The target, a type VI secretion protein from Erwiniaceae: MKKFLMLFALTLSPAALAITPPVPDSFKQPQIFSNWLLNRCAGKASTDKAFTNDAFKSASAWLEVSHLPVEAFSDGDKLINAYLKMNLTGSVTGNFNMMKCTLLSQSQDAEALYNKYKK

The starting design, an 86-residue minibinder: QQQLSAAAKKLQAMLEKLPADEEAKKQMIRLLRKLQEAKKRGGKGAEEEIAKLKEKLEKFLRYLMLQAGAPDDEEIQEAFEEAISQ

Co-folded model of the target and the binder:
Amino acid sequence: MKKFLMLFALTLSPAALAITPPVPDSFKQPQIFSNWLLNRCAGKASTDKAFTNDAFKSASAWLEVSHLPVEAFSDGDKLINAYLKMNLTGSVTGNFNMMKCTLLSQSQDAEALYNKYKK
Amino acid sequence: QQQLSAAAKKLQAMLEKLPADEEAKKQMIRLLRKLQEAKKRGGKGAEEEIAKLKEKLEKFLRYLMLQAGAPDDEEIQEAFEEAISQ
């Protein structure tokens, strides 16, 4: 008795991109502080009111889940101001304020500030 | 949207006068509304939510008062304690 081998054509659909965004409360505390610095800095650097409001709302969401004392964020504002005042010299002219904010959020200065106030 | 209690409205008016982060003020008002809603629900799960909301509200108040250069303002602190007790 011959078995009929039916060849099923497997139509391989391209895998849909799955988006599973993390929630702020799922981040570790050092990263929460880095994210606060980034959003706060970006909002302070912008002259666009709608962008500033969005950045400050985002920073408040990170502040809400941070375990640091509020003095850390007061000192954080001073550190942000220092980074926004510095001049980034290079081959491209411009303020580079988003680069300054990115550098700040990944900096040893940010890490030291976090460690100063963590318990 | 639930209407704020009289104590919460008094606190809101005092916060509006502070030279501080306007978006943080708005977040504090949203947290006050959540607190009022949690108190209306009641129950053991609500007790944990209420305690966490009060802790967050205290953090935001201290943050705003520090920004404004008024970390020891007794009138704002009294208004805050009345707002979270209702």

The site is mostly helical, with a hydrophobic patch formed by target Leu63, Val70 and Phe73 and charged residues nearby. Binder helix 3 covers the patch with Phe60, Tyr63 and Leu66, while its Lys56, Lys59 and Arg62 make polar contacts. Binder helix 2 contributes Glu23 and Gln27, and the preceding loop supplies Asp21. Every structure here is predicted, and every binding outcome is inferred from those models rather than measured.

Each variant is built on the template, the best design so far, and compared with it.

## Variant 1: Y63F

The predicted effect of Y63F on binding is unfavorable. In helix 3, phenylalanine keeps tyrosine's contacts with target Leu63, Val70 and Phe73 and adds Trp36, but binder Lys59 loses its hydrogen bond to the backbone of target Leu63. Removing the hydroxyl may subtly change how the helix sits. Tyrosine stays.

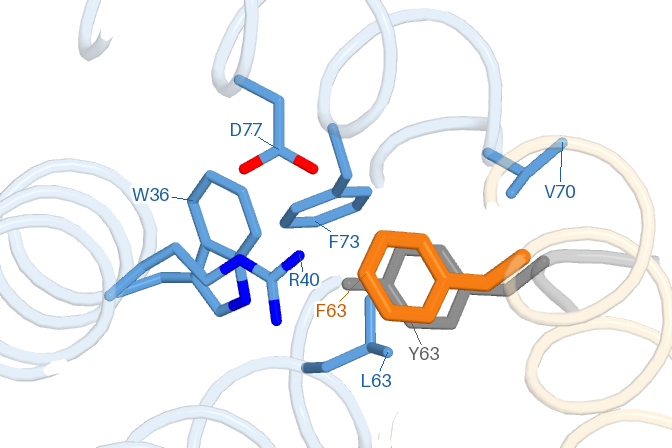
Y63F beside target Trp36, Leu63, Val70 and Phe73, with the old side chain gray, the new one orange and target residues blue. In every panel, a dashed line is a polar contact in that particular model; the description keeps to bonds found in a majority of the models.

## Variant 2: D21S

With D21S, predicted binding weakens sharply. The binder's loop residue Asp21 forms a salt bridge with target Arg40, and with serine there the binder cannot be placed reliably. A shorter, neutral side chain probably cannot stand in for that charge pair.

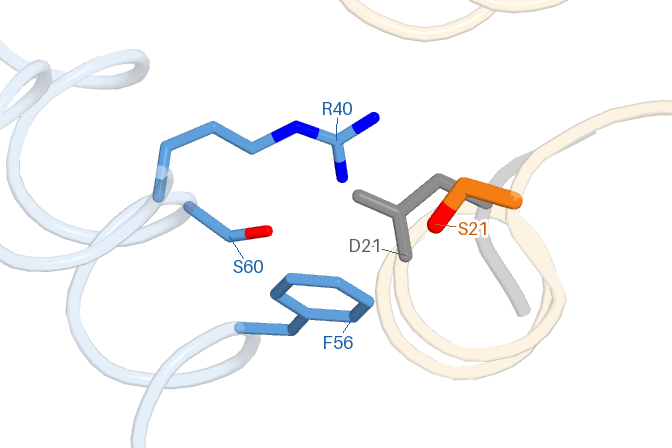
D21S near target Arg40, Phe56 and Ser60.

## Variant 3: D21Y+E23S

Here's the takeaway for D21Y+E23S: modelled binding deteriorates badly. The replacements remove both the charge facing target Arg40 and the long helix 2 side chain lying against target Asn53, Phe56 and Lys57. No dependable complex emerges. Either could contribute, though D21S suggests that losing the aspartate is damaging enough.

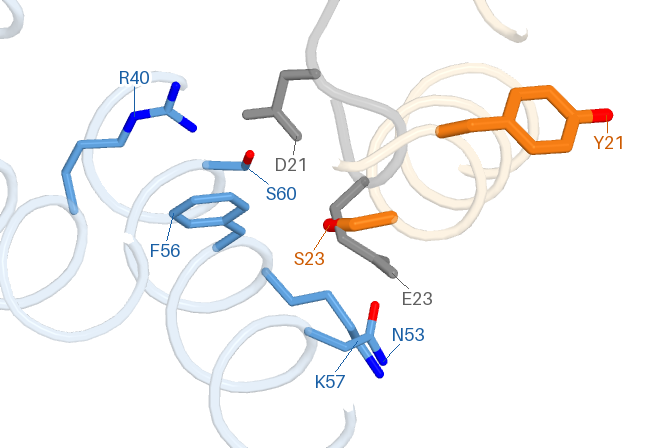
D21Y+E23S with target Arg40, Asn53, Phe56 and Lys57.

## Variant 4: K59R+F60H

Bottom line on K59R+F60H: poorer predicted binding. In helix 3, Lys59 hydrogen-bonds to the target backbone at Leu63, Glu64 and Ser66, whereas arginine reaches Ser66 and Leu68. Binder Phe60 rests on target Ser60, Leu63 and Glu64, but the smaller, more polar histidine finds no lasting partner.

Elsewhere, binder Tyr63 gains a hydrogen bond to target Asp77, while binder Glu23 and Gln27 let go of target Asn53 and Glu64, respectively. Lost hydrophobic packing is a plausible cause, although the replacements cannot be separated.

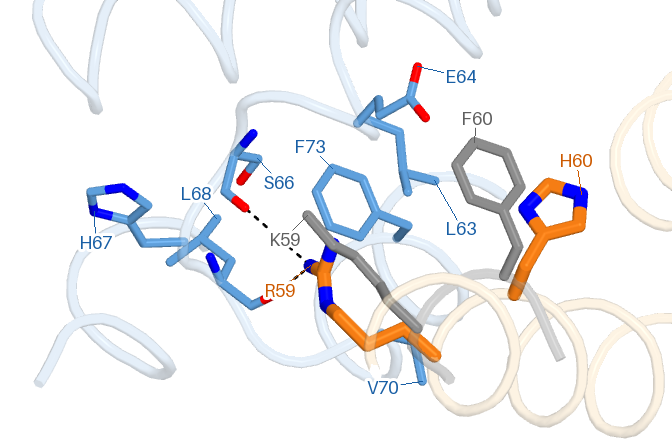
K59R+F60H beside target Leu63, Glu64, Ser66 and Leu68.

## Variant 5: E23Q+R41K

E23Q+R41K has a favorable effect on computed binding. Both positions are in helix 2. Gln23 lies against target Asn53, Phe56 and Lys57 just as glutamate does, so this contact seems not to need a negative charge. Neither arginine nor lysine at binder position 41 engages the target consistently. The contacts do not explain the gain, and both replacements enter the template.

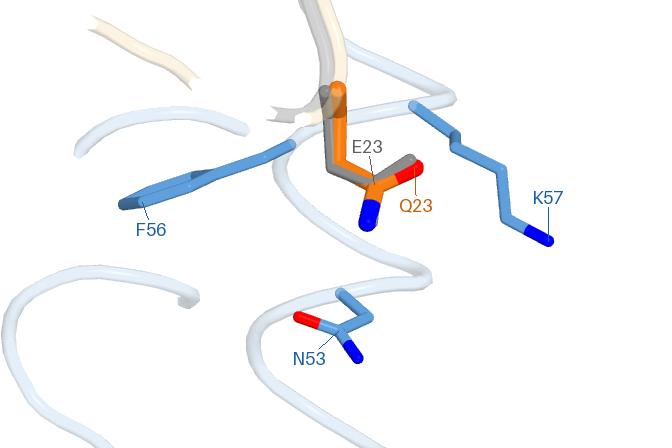
E23Q against target Asn53, Phe56 and Lys57.

## Variant 6: D21N+Y63Q

With D21N+Y63Q, binding is predicted to weaken greatly. Asparagine resembles aspartate but lacks the charge that suits target Arg40, and glutamine offers no ring to the target's hydrophobic patch. The binder's position becomes uncertain, and either loss could be responsible.

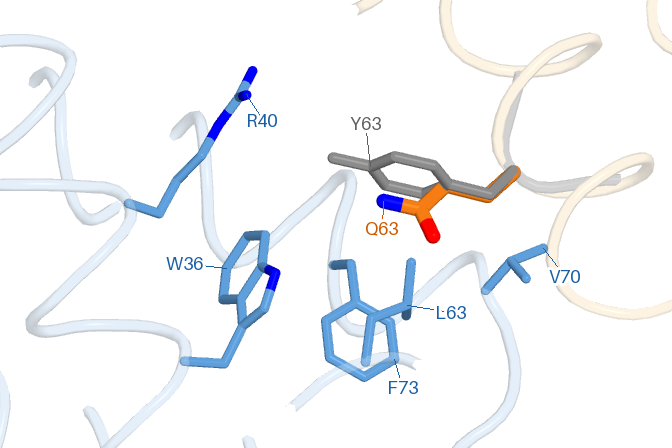
Y63Q, laid onto the earlier design's pose, near target Trp36, Leu63, Val70 and Phe73.

## Variant 7: A24Y+F60I

The takeaway for A24Y+F60I: predicted binding deteriorates severely. Ala24 in helix 2 only grazes target Ser60, and tyrosine may be too bulky there. Isoleucine, meanwhile, puts a branched chain where a flat ring meets target Ser60, Leu63 and Glu64. Without a trustworthy model of the complex, crowding and lost packing both remain possible.

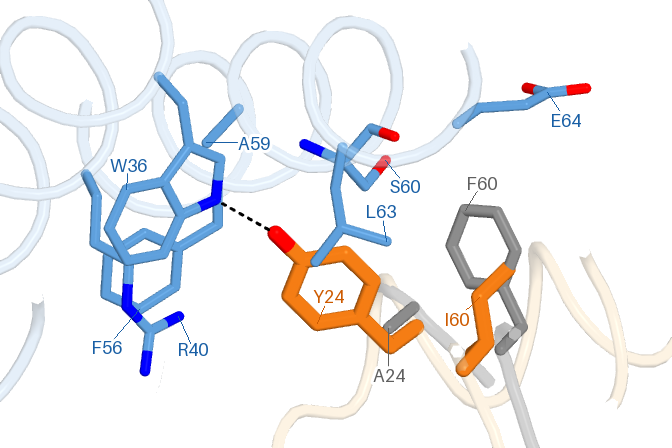
A24Y+F60I with target Phe56, Ser60, Leu63 and Glu64.

## Variant 8: Y63S

Bottom line on Y63S: much poorer modelled binding, with no well-defined placement. Serine is probably too small and polar to cover target Leu63, Val70 and Phe73. Given the milder setback with phenylalanine, the ring at binder position 63 appears to matter most, with tyrosine's hydroxyl adding something further.

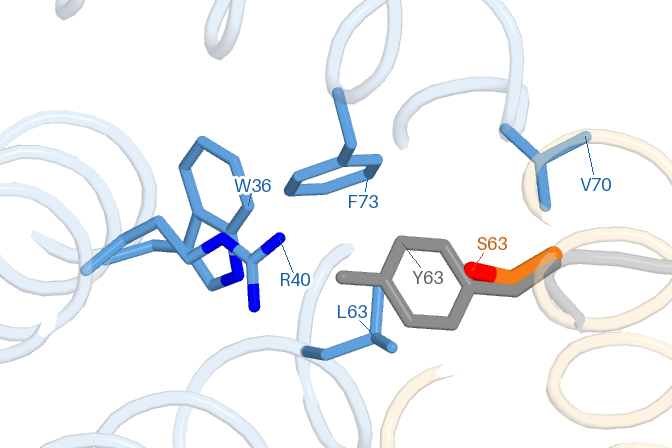
Y63S, overlaid on the earlier design's pose, beside target Leu63, Val70 and Phe73.

## Variant 9: F60R

The expected effect of F60R on binding is strongly unfavorable. Arginine could in principle pair with target Glu64, yet no convincing complex forms. The phenylalanine it replaces also touches target Ser60 and Leu63, which suggests that this spot needs a nonpolar surface more than a complementary charge.

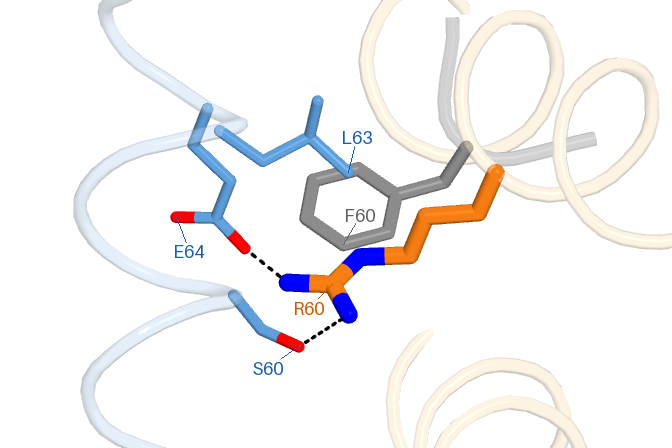
F60R next to target Ser60, Leu63 and Glu64.

## Variant 10: Q27E+K59I

With Q27E+K59I, computed binding falls steeply, and the binder has no reliable position. Binder Gln27 hydrogen-bonds to target Glu64, which a glutamate would likely repel. Isoleucine at position 59 lacks the amino group that lysine offers the target backbone. Both replacements remove a hydrogen-bond donor, and their shares of the loss are unknown.

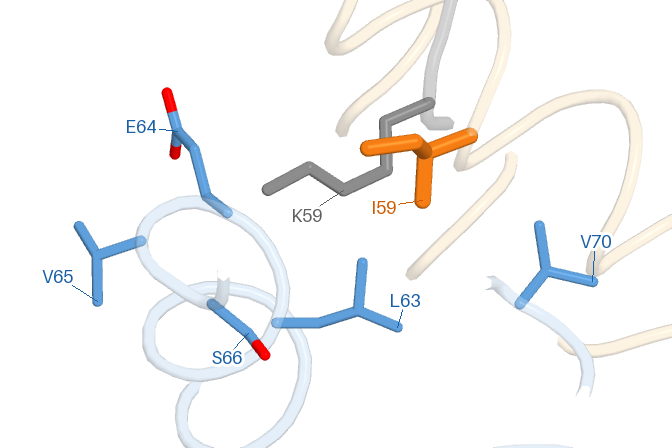
K59I near target Leu63, Glu64 and Ser66.

## Variant 11: Q27H+Q67F

Here's the takeaway for Q27H+Q67F: predicted binding improves. In helix 2, His27 preserves the hydrogen bond to target Glu64 and adds packing against target Ser60. In helix 3, Gln67 only brushes target Arg40 and Asp77, whereas phenylalanine settles against target Phe73, Ser74 and Asp77.

The rings plausibly extend the covered surface while sparing a useful polar contact. Neither is tested alone, and both join the template.

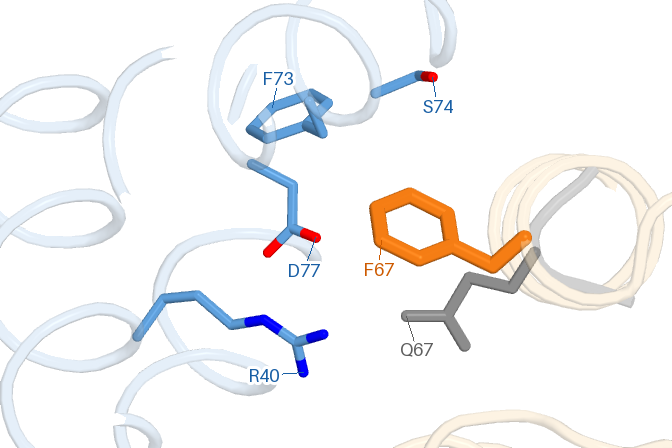
Q67F with target Arg40, Phe73, Ser74 and Asp77.

## Variant 12: A24L

Bottom line on A24L: far poorer predicted binding. Alanine's light touch on target Ser60 might suggest room to grow, but leucine leaves the complex unresolved. Both larger residues tried at binder position 24 accompany large losses, so helix 2 probably needs a small side chain to approach the target.

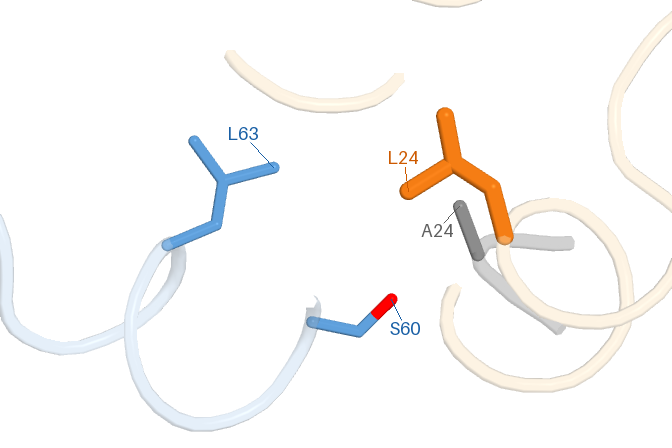
A24L beside target Ser60 and Leu63.

## Variant 13: P71E

P71E has a favorable effect on modelled binding. Neither proline nor glutamate at this binder loop position makes a persistent target contact, but binder Lys59 gains packing against target Glu64. A more flexible loop might let helix 3 settle differently, though the contacts leave the cause open. The replacement is carried forward.

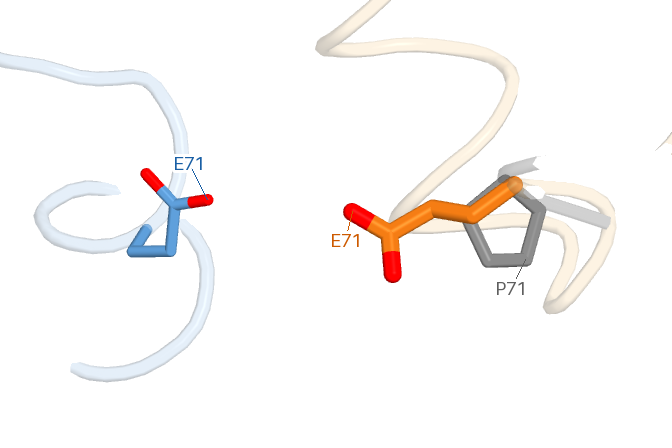
The binder's P71E with the target's own Glu71.

## Variant 14: L11F+L57I

With L11F+L57I, predicted binding holds about steady. Position 11 in helix 1 and position 57 in helix 3 have no sustained target contact before or after, and both remain hydrophobic. Binder Leu31 picks up a contact with target Glu64, to no clear benefit. The template is unchanged.

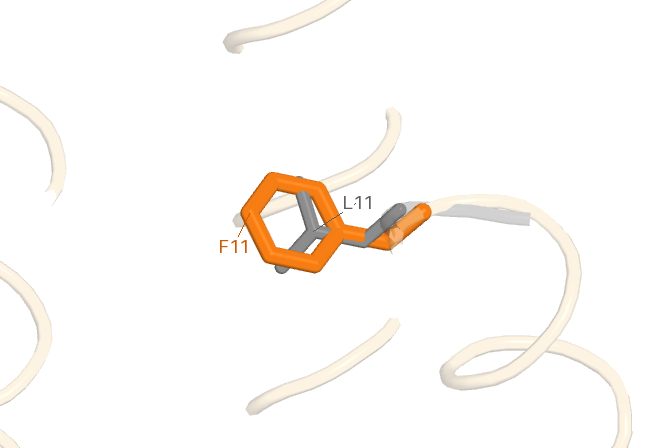
L11F, with no target residue close enough to be drawn.

## Variant 15: L11F+R62K

The takeaway for L11F+R62K: expected binding stays about level. Binder position 11 again stays off the interface, and in helix 3 lysine leans on target Val70 as arginine does. The starting salt bridge from binder Arg62 to target Glu71 is already absent in the template, so a long side chain may suffice. Neither replacement is kept.

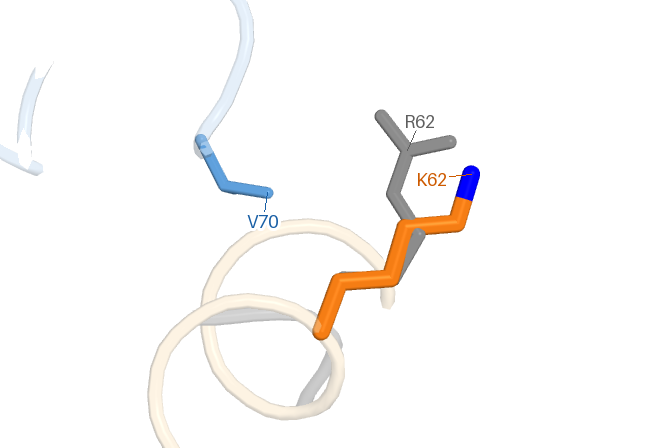
R62K against target Val70.

## Variant 16: K56V+F67Y

Bottom line on K56V+F67Y: poorer computed binding. Val56 in helix 3 still touches target Glu64 but cannot form lysine's salt bridge. Tyr67 gives up phenylalanine's packing against target Phe73, Ser74 and Asp77 and only skims Arg40 and Asp77, perhaps because its hydroxyl fits poorly. Binder Tyr63 also loses a contact with target Trp36 that the template has acquired. Either replacement could account for the decline, and both are dropped.

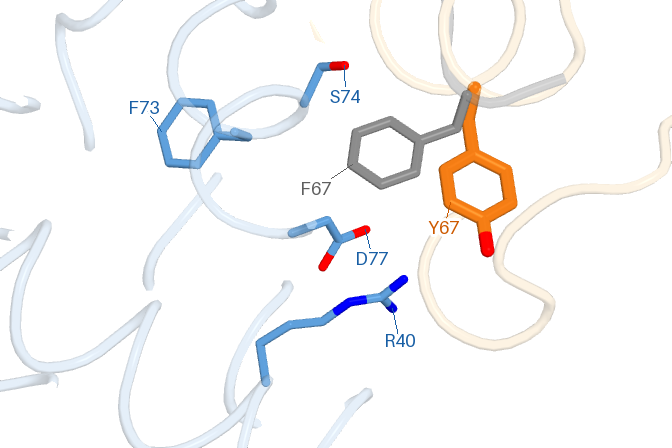
F67Y near target Arg40, Phe73, Ser74 and Asp77.

## What this target wants

The best design carries E23Q+Q27H+R41K+Q67F+P71E. It is predicted to bind far better than the starting design, with a confidently modelled interface.

Its sequence: QQQLSAAAKKLQAMLEKLPADEQAKKHMIRLLRKLQEAKKKGGKGAEEEIAKLKEKLEKFLRYLMLFAGAEDDEEIQEAFEEAISQ

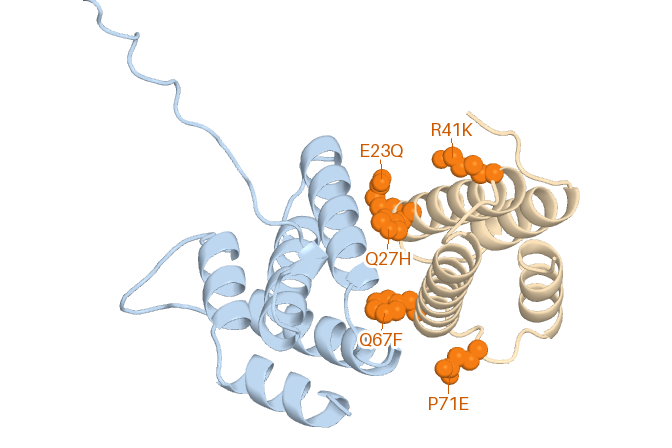
The final complex, with the target pale blue, the binder pale orange and side chains that differ from the start as orange spheres.

The predictions favor an aromatic face on binder helix 3: Phe60 against target Ser60, Leu63 and Glu64, Tyr63 over target Trp36, Leu63, Val70 and Phe73, and Phe67 reaching target Phe73, Ser74 and Asp77. Binder Leu66 and either arginine or lysine at position 62 also cover target Val70.

Around that face, they favor binder Asp21 opposite target Arg40, binder Lys56 and His27 as partners for target Glu64, and binder Lys59 donating hydrogen bonds to the target backbone. On helix 2, Gln23 suits the surface around target Phe56, and position 24 is best left small. The evidence is most direct for binder positions 21, 24, 60 and 63, and for glutamate over proline at 71, because each is changed alone.

The models disfavor removing the charge at binder position 21, adding bulk at 24, or giving up the rings at 60 and 63. Paired replacements also caution against an acid facing target Glu64 and against hydrophobic substitutes for binder Lys56 or Lys59. Even phenylalanine and tyrosine do not appear interchangeable: the predictions prefer tyrosine at 63 and, less certainly, phenylalanine at 67.